# Mutating a minibinder against ribosomal protein L7Ae

The target was ribosomal protein L7Ae from Bacillota.

Target sequence: MQDRILALLGIAARAGKIVSGGFSAEEAVRSRKARLVIIAKDAKNNTIKKFTDKCSFYKIPVCFYGSKDTLGHAVGREDRACVAVTDRGLAESIERLFEDLGKGGCDGNENQ

Starting binder sequence: SLYKEFLARKALRAEIESVFNSLLKDAQDKYPKITDDIIEDIEMEGYDKIEKIEKKYASTISKKTYKSIFNEFVKRFQAELEELKKKSN

Predicted complex (target, then binder):
Amino acid sequence: MQDRILALLGIAARAGKIVSGGFSAEEAVRSRKARLVIIAKDAKNNTIKKFTDKCSFYKIPVCFYGSKDTLGHAVGREDRACVAVTDRGLAESIERLFEDLGKGGCDGNENQ
Amino acid sequence: SLYKEFLARKALRAEIESVFNSLLKDAQDKYPKITDDIIEDIEMEGYDKIEKIEKKYASTISKKTYKSIFNEFVKRFQAELEELKKKSN
Repeated sequence: MQDRILALLGIAARAGKIVSGGFSAEEAVRSRKARLVIIAKDAKNNTIKKFTDKCSFYKIPVCFYGSKDTLGHAVGREDRACVAVTDRGLAESIERLFEDLGKGGCDGNENQ
Repeated sequence: SLYKEFLARKALRAEIESVFNSLLKDAQDKYPKITDDIIEDIEMEGYDKIEKIEKKYASTISKKTYKSIFNEFVKRFQAELEELKKKSN
């Protein structure tokens, strides 16, 4: 069975609902277009702090998953420390998969 | 006036370009090999600096005009970062 979270990220990417890269992901969070942010577990501490702080301010959930390599490949890119899902339905579906796995790393917010 | 708006847009472009050129030069000087991880760090630092510039011009330049200028420079800057990555390999 393939990784369901990475598979949904791939679907979201093909649907044009993924934003990644330092400029684009930060702008998606600031504009509140981001509905869910996923941070690679091997991301640098400054990346983790920046996105967790910004997402907390804008009430956007953050989940820790995969690696820079696996997140990048899932969204059709090279290494990606951070990806933002911009579609509410896909974001909710991915969050539900995190709940099913019983993993920590997702912050609650007002816009589940 | 139209002249004041023209000068403000010109100043905004100059400030953004100065930030990006400085980041590119620092990246070349600091890193013998440019990775995607380094590019993300550089982009995040660039975004913080550009956000401060946006605030400086917020009363003079509309958000629509700012976003158009920002997108133009980001596209160019990302291409330059990818070129640096290619040359460092």

All structures and outcomes below were computed from models of the interface, not measured.

## Step 1: Binder positions 43 and 44

Due to E to S at position 43 and M to S at position 44, the predicted interaction was undermined relative to the starting design, which remained the template. On the binder's second helix, E43 had hydrogen-bonded to the backbone of target G22 and F23, while M44 lay against target T47 and K50. The variant could not be placed reliably, perhaps because serine was too short for these roles.

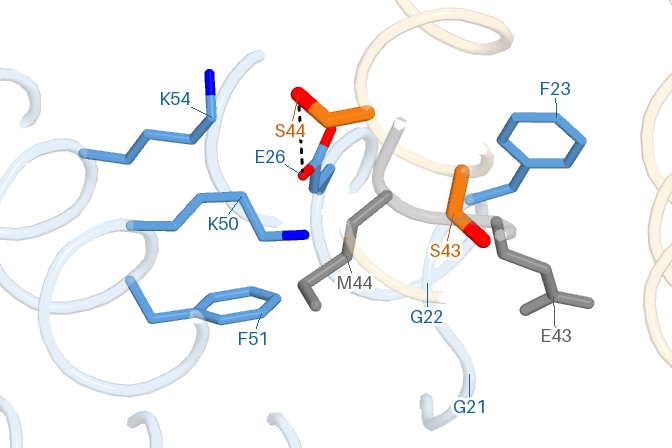
E to S at position 43 and M to S at position 44, with old side chains in gray, new ones in orange and target residues, including G22, F23 and K50, in blue. These views use one predicted model apiece and draw its polar contacts as dashes; the discussion ignores those that don't recur across predictions.

## Step 2: Binder position 43

Checked in silico, E to M at position 43 looked like a downgrade and was dropped. No dependable binding mode emerged. Methionine has roughly the reach of glutamate but lacks its carboxylate, suggesting that the hydrogen bonds to the target backbone at G22 and F23 mattered.

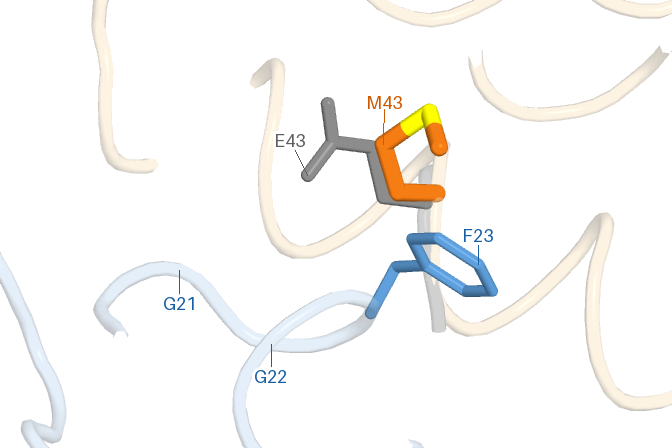
E to M at position 43, beside target G21, G22 and F23.

## Step 3: Binder positions 47 and 51

Scoring Y to H at position 47 with E to K at position 51 suggested poorer binding, so the template stood. Binder Y47 had covered target F23, E26 and E27, hydrogen-bonding to E27, and binder E51 had formed salt bridges with target R30 and K54. The variant's placement was uncertain. A lysine facing those positive residues may have been repelled, though the histidine could also have contributed.

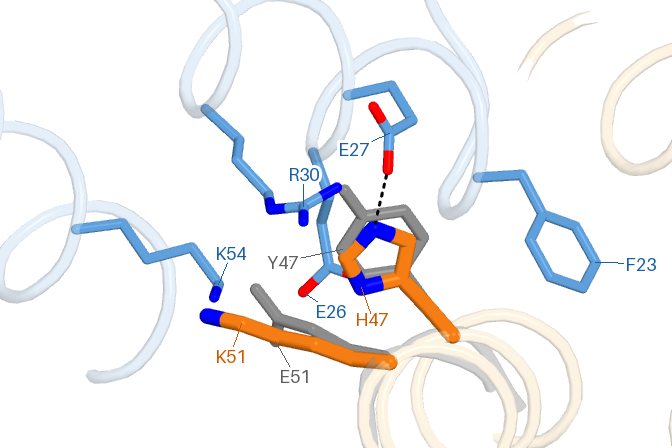
Y to H at position 47 and E to K at position 51, near target F23, E27, R30 and K54.

## Step 4: Binder positions 43 and 46

With E to P at position 43 and G to T at position 46, the modelled interaction weakened, and neither was kept. The binder found no convincing position on the target. Proline removed the carboxylate that bound the target backbone and may have distorted the helix, while threonine added bulk where binder G46 had only grazed target F23.

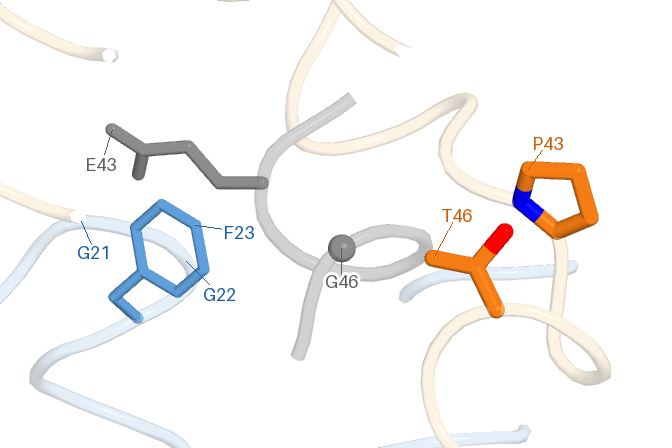
E to P at position 43 and G to T at position 46, overlaid on the template's pose near target G22 and F23.

## Step 5: Binder positions 36 and 44

D to H at position 36 with M to K at position 44 looked like a downgrade in silico and was discarded. Binder D36 had hydrogen-bonded to the backbone of target D79, close to the like-charged E78. Lysine replaced a hydrophobic side chain with a positive one beside target K50, a plausible liability, but the predicted arrangement was too uncertain to show the cause.

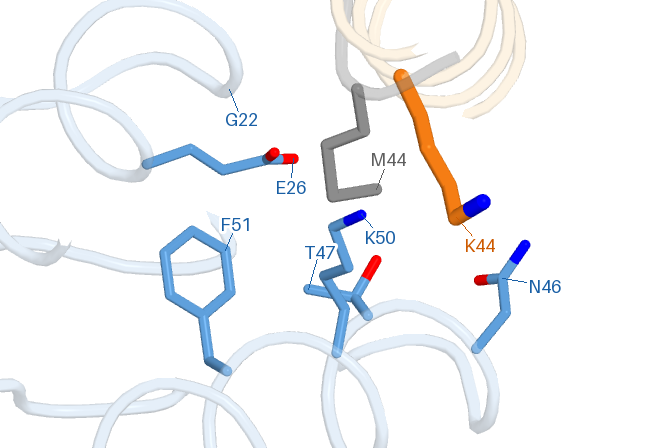
M to K at position 44, among target T47, K50 and F51.

## Step 6: Binder position 77

Scoring F to Y at position 77 suggested essentially unchanged binding, and the template kept phenylalanine. From the third helix, binder F77 had rested against target F23, whereas tyrosine made no consistent target contact. That loss apparently cost little, and the hydroxyl offered no evident benefit.

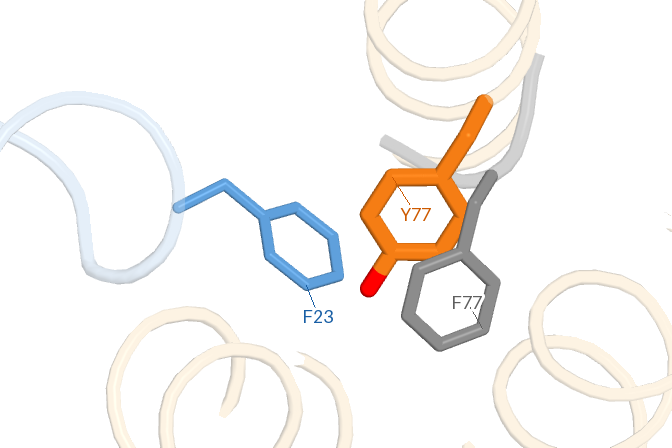
F to Y at position 77, with target F23.

## Step 7: Binder positions 36 and 50

Due to D to T at position 36 and I to M at position 50, the predicted interaction was reinforced, and this variant became the template. Binder T36 lay against target E78 and D79 and hydrogen-bonded to E78, while binder E40 gained a salt bridge with target R80. Neither residue at position 50 touched the target consistently. Removing a negative charge beside an acidic loop was the likelier explanation, although the mutations were not tested separately.

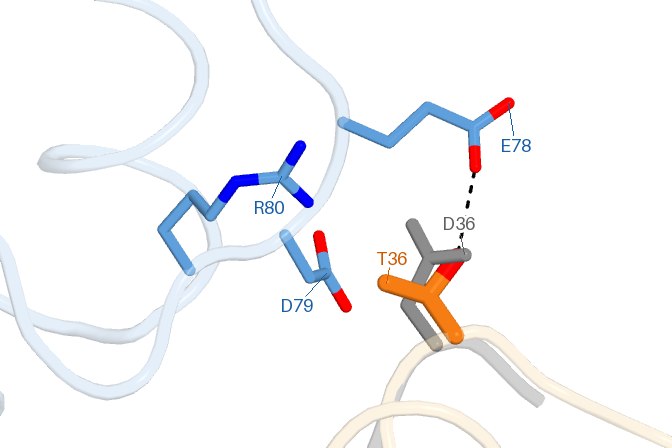
D to T at position 36, beside target E78, D79 and R80.

## Step 8: Binder positions 36 and 46

Checked in silico, T to V at position 36 with G to D at position 46 looked like a downgrade, leaving the template unchanged. No trustworthy arrangement was predicted. Valine resembles threonine in shape but lacks the hydroxyl to bond with target E78, and aspartate introduced a charge near the hydrophobic target F23. Either could have been responsible.

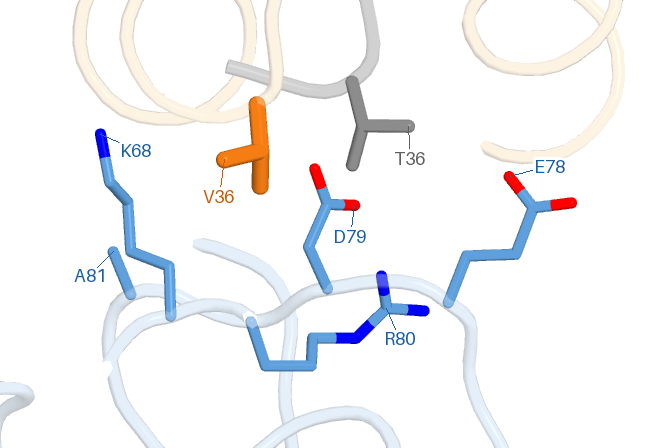
T to V at position 36, near target E78, D79 and R80.

## Step 9: Binder positions 47 and 85

Scoring Y to I at position 47 with K to I at position 85 suggested better binding, and both mutations entered the template. The binder shifted on the target. Its I47 gave up tyrosine's hydrogen bond to target E27 and nestled against target G22, F23, E26 and K50, while I85 lost lysine's salt bridge to target E78.

Binder D37 and E40 settled against target K44, with E40 hydrogen-bonding to its backbone, although the T36 bond to target E78 and the E40 bridge to target R80 disappeared. A better overall fit may have outweighed the lost polar contacts, but neither mutation could be credited alone.

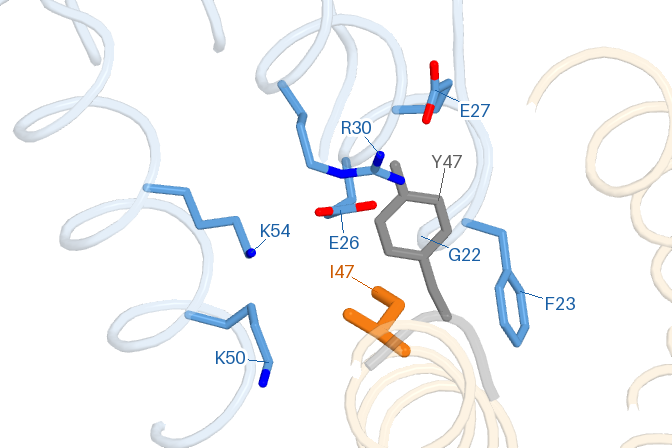
Y to I at position 47, among target G22, F23, E26 and K50.

## Step 10: Binder position 67

Due to K to E at position 67, the predicted interaction was greatly reinforced, giving a new template. On the third helix, binder K67 had paired with target E27 but sat near the positive target K33. Glutamate paired with target R30 instead, at the price of lying near the negative E27. Binder E51 also gained a salt bridge to target K50. The reversal probably suited the target's nearby positive charges, though the local exchange alone hardly explained so large a gain.

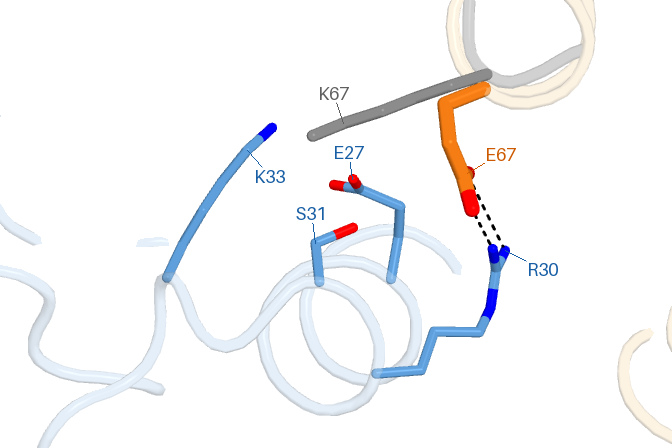
K to E at position 67, near target E27, R30 and K33.

## Step 11: Binder positions 46 and 74

G to A at position 46 with V to G at position 74 looked like a major downgrade in silico, so neither was retained. Binder A46 now pressed against target F23, but G74 scarcely reached the ring that valine had covered. The bridge from binder E51 to target K50 also vanished. Glycine may have left a gap and loosened the third helix, or alanine may have crowded the fit.

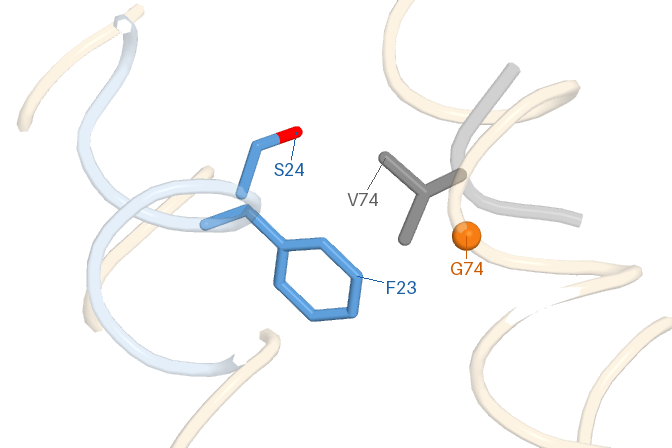
V to G at position 74, beside target F23 and S24.

## Step 12: Binder positions 43 and 54

Scoring E to D at position 43 with E to L at position 54 suggested much poorer binding, and the template stood. Binder D43 touched target G22 and F23 but lacked the hydrogen bond to the G22 backbone, and binder E51 again lost target K50. Position 54 only brushed target R30 before and after. Aspartate was probably too short: keeping the charge did not preserve the bond.

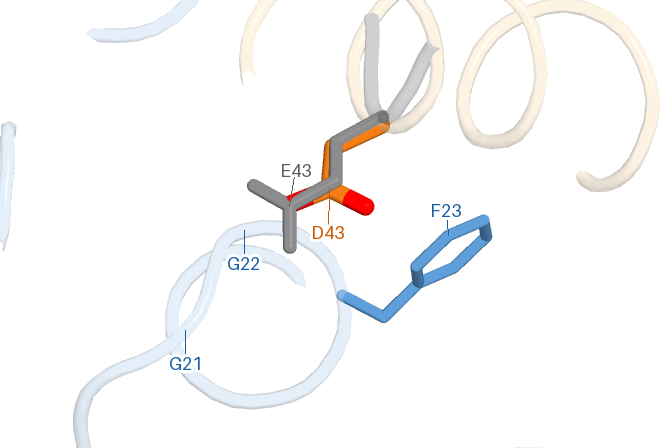
E to D at position 43, beside target G21, G22 and F23.

## Step 13: Binder positions 54 and 71

With E to R at position 54 and N to A at position 71, the modelled interaction was undermined, and both were dropped. Binder R54 lay against target R30, bringing like charges together, while A71 lost asparagine's faint contact with target E27. The bridge between binder E51 and target K50 broke here too. Repulsion between the arginines was a plausible cause, though not an isolated one.

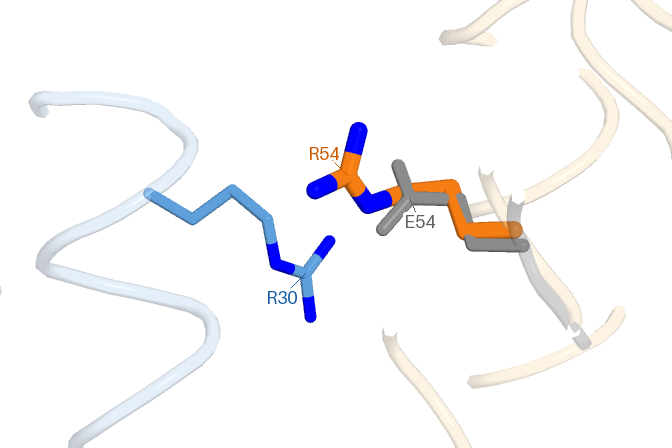
E to R at position 54, with target R30.

## Step 14: Binder position 20

Checked in silico, F to L at position 20 looked like a major downgrade and was not kept. Both side chains reached from the first helix to target F23, and the variant even gained contacts elsewhere, so the contacts did not explain the result. The larger aromatic ring may have fitted F23 more closely or better supported the binder's core.

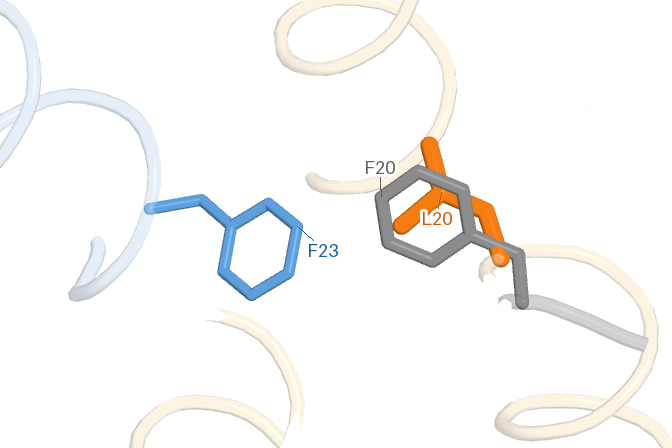
F to L at position 20, with target F23.

## Step 15: Binder positions 23 and 41

Scoring L to E at position 23 with D to N at position 41 suggested better binding, and the pair joined the template. Binder L23 had only skimmed target F23, and its replacement made no lasting contact. Binder N41 stayed against target K44 without aspartate's salt bridge.

Elsewhere, binder T36 gained a hydrogen bond to target D79, binder F70 moved from target E27 to R30, and binder E67 lost both its bridge to R30 and its unfavorable closeness to E27. The gain may have come from these adjustments, since neither mutated site explained it directly.

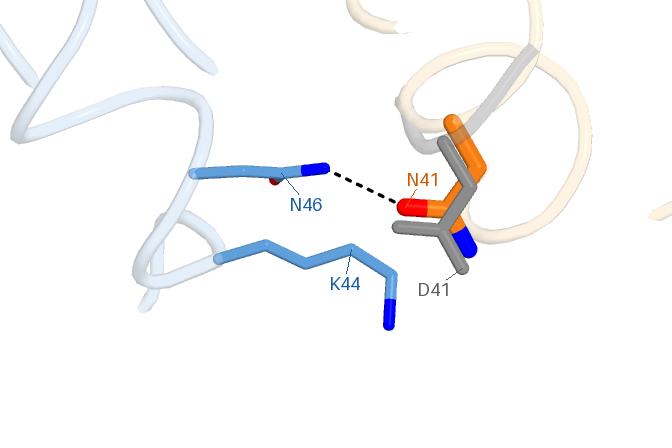
D to N at position 41, near target K44 and N46.

## Step 16: Binder position 82

Due to E to S at position 82, the predicted interaction was severely undermined, so glutamate stayed. Binder E82 had formed a salt bridge with target R80, which the short, neutral serine could not replace. Binder E51 lost target K50, and binder F70 and N71 lost target R30, although binder E67 regained it. The bridge at position 82 may therefore have helped seat the whole third helix.

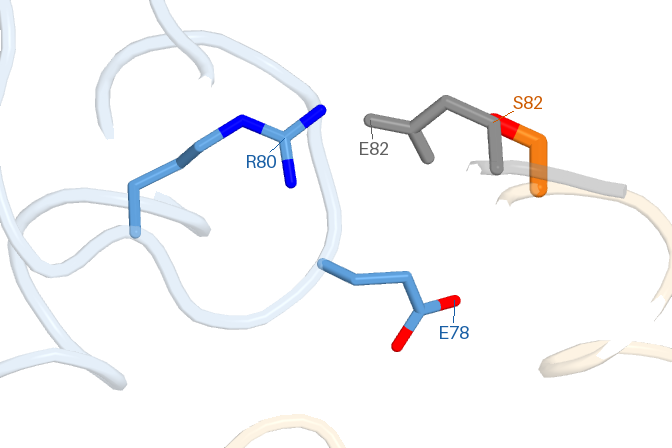
E to S at position 82, near target E78 and R80.

## Step 17: Binder positions 43 and 47

E to W at position 43 with I to A at position 47 looked like a major downgrade in silico and was set aside. The variant had no credible placement. Tryptophan put a bulky ring where glutamate had bonded to the backbone of target G22, and alanine removed most of a side chain that had met target F23, E26 and K50. Both may have hurt.

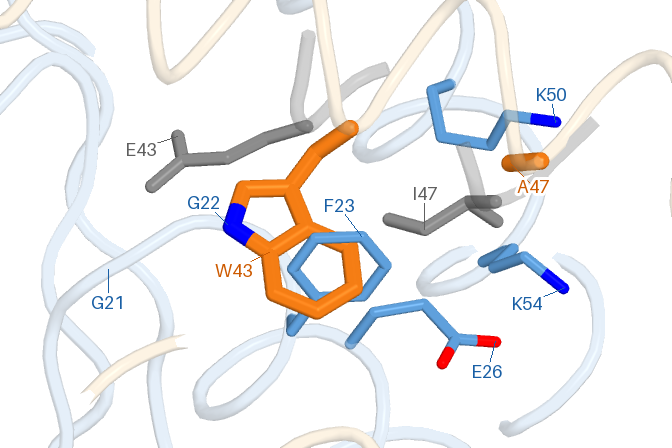
E to W at position 43 and I to A at position 47, overlaid on the template's pose near target G22, F23, E26 and K50.

## The best design and what the target wants

The template from step 15 was the best overall, with a confidently modelled interface and far better predicted binding than the start. It carried E23, T36, N41, I47, M50, E67 and I85.

Best binder sequence: SLYKEFLARKALRAEIESVFNSELKDAQDKYPKITTDIIENIEMEGIDKMEKIEKKYASTISKKTYESIFNEFVKRFQAELEELIKKSN

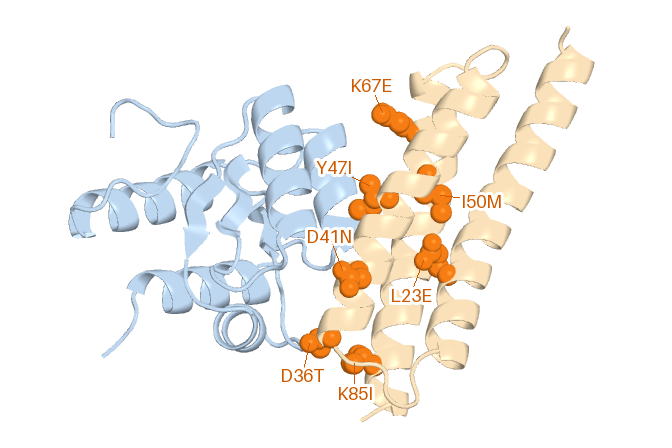
The whole final complex, with the target in pale blue, the binder in pale orange and side chains that differ from the start as orange spheres.

The predictions favored a hydrophobic cradle around target F23, formed by binder F20, I47, F70, V74, F77 and L81, with M44 lying against target T47, K50 and F51. Leucine at position 20 was costly, whereas tyrosine at position 77 was tolerated.

They also favored polar side chains able to reach the target backbone. Binder E43 bonded to target G22, and every variant that replaced it fared worse. Binder Q78 and E40, neither of them mutated, bonded to target G22 through S24 and to target K44, respectively.

Acidic binder residues suited the target's positive charges: E82 for R80, D48 for K50, E51 for K50 and K54, and D37 and E40 for K68. Glutamate was strongly preferred to lysine at position 67, although its own salt bridge did not persist. Beside the acidic target E78 and D79, the better designs carried a neutral, hydrogen-bonding threonine at position 36.

The predictions argued against replacing binder E43 or E82, or shrinking F20. More tentatively, because the evidence came from paired mutations, they disfavored very small residues at positions 44, 47 and 74, anything larger than glycine at position 46, and positive charges at positions 44, 51 and 54.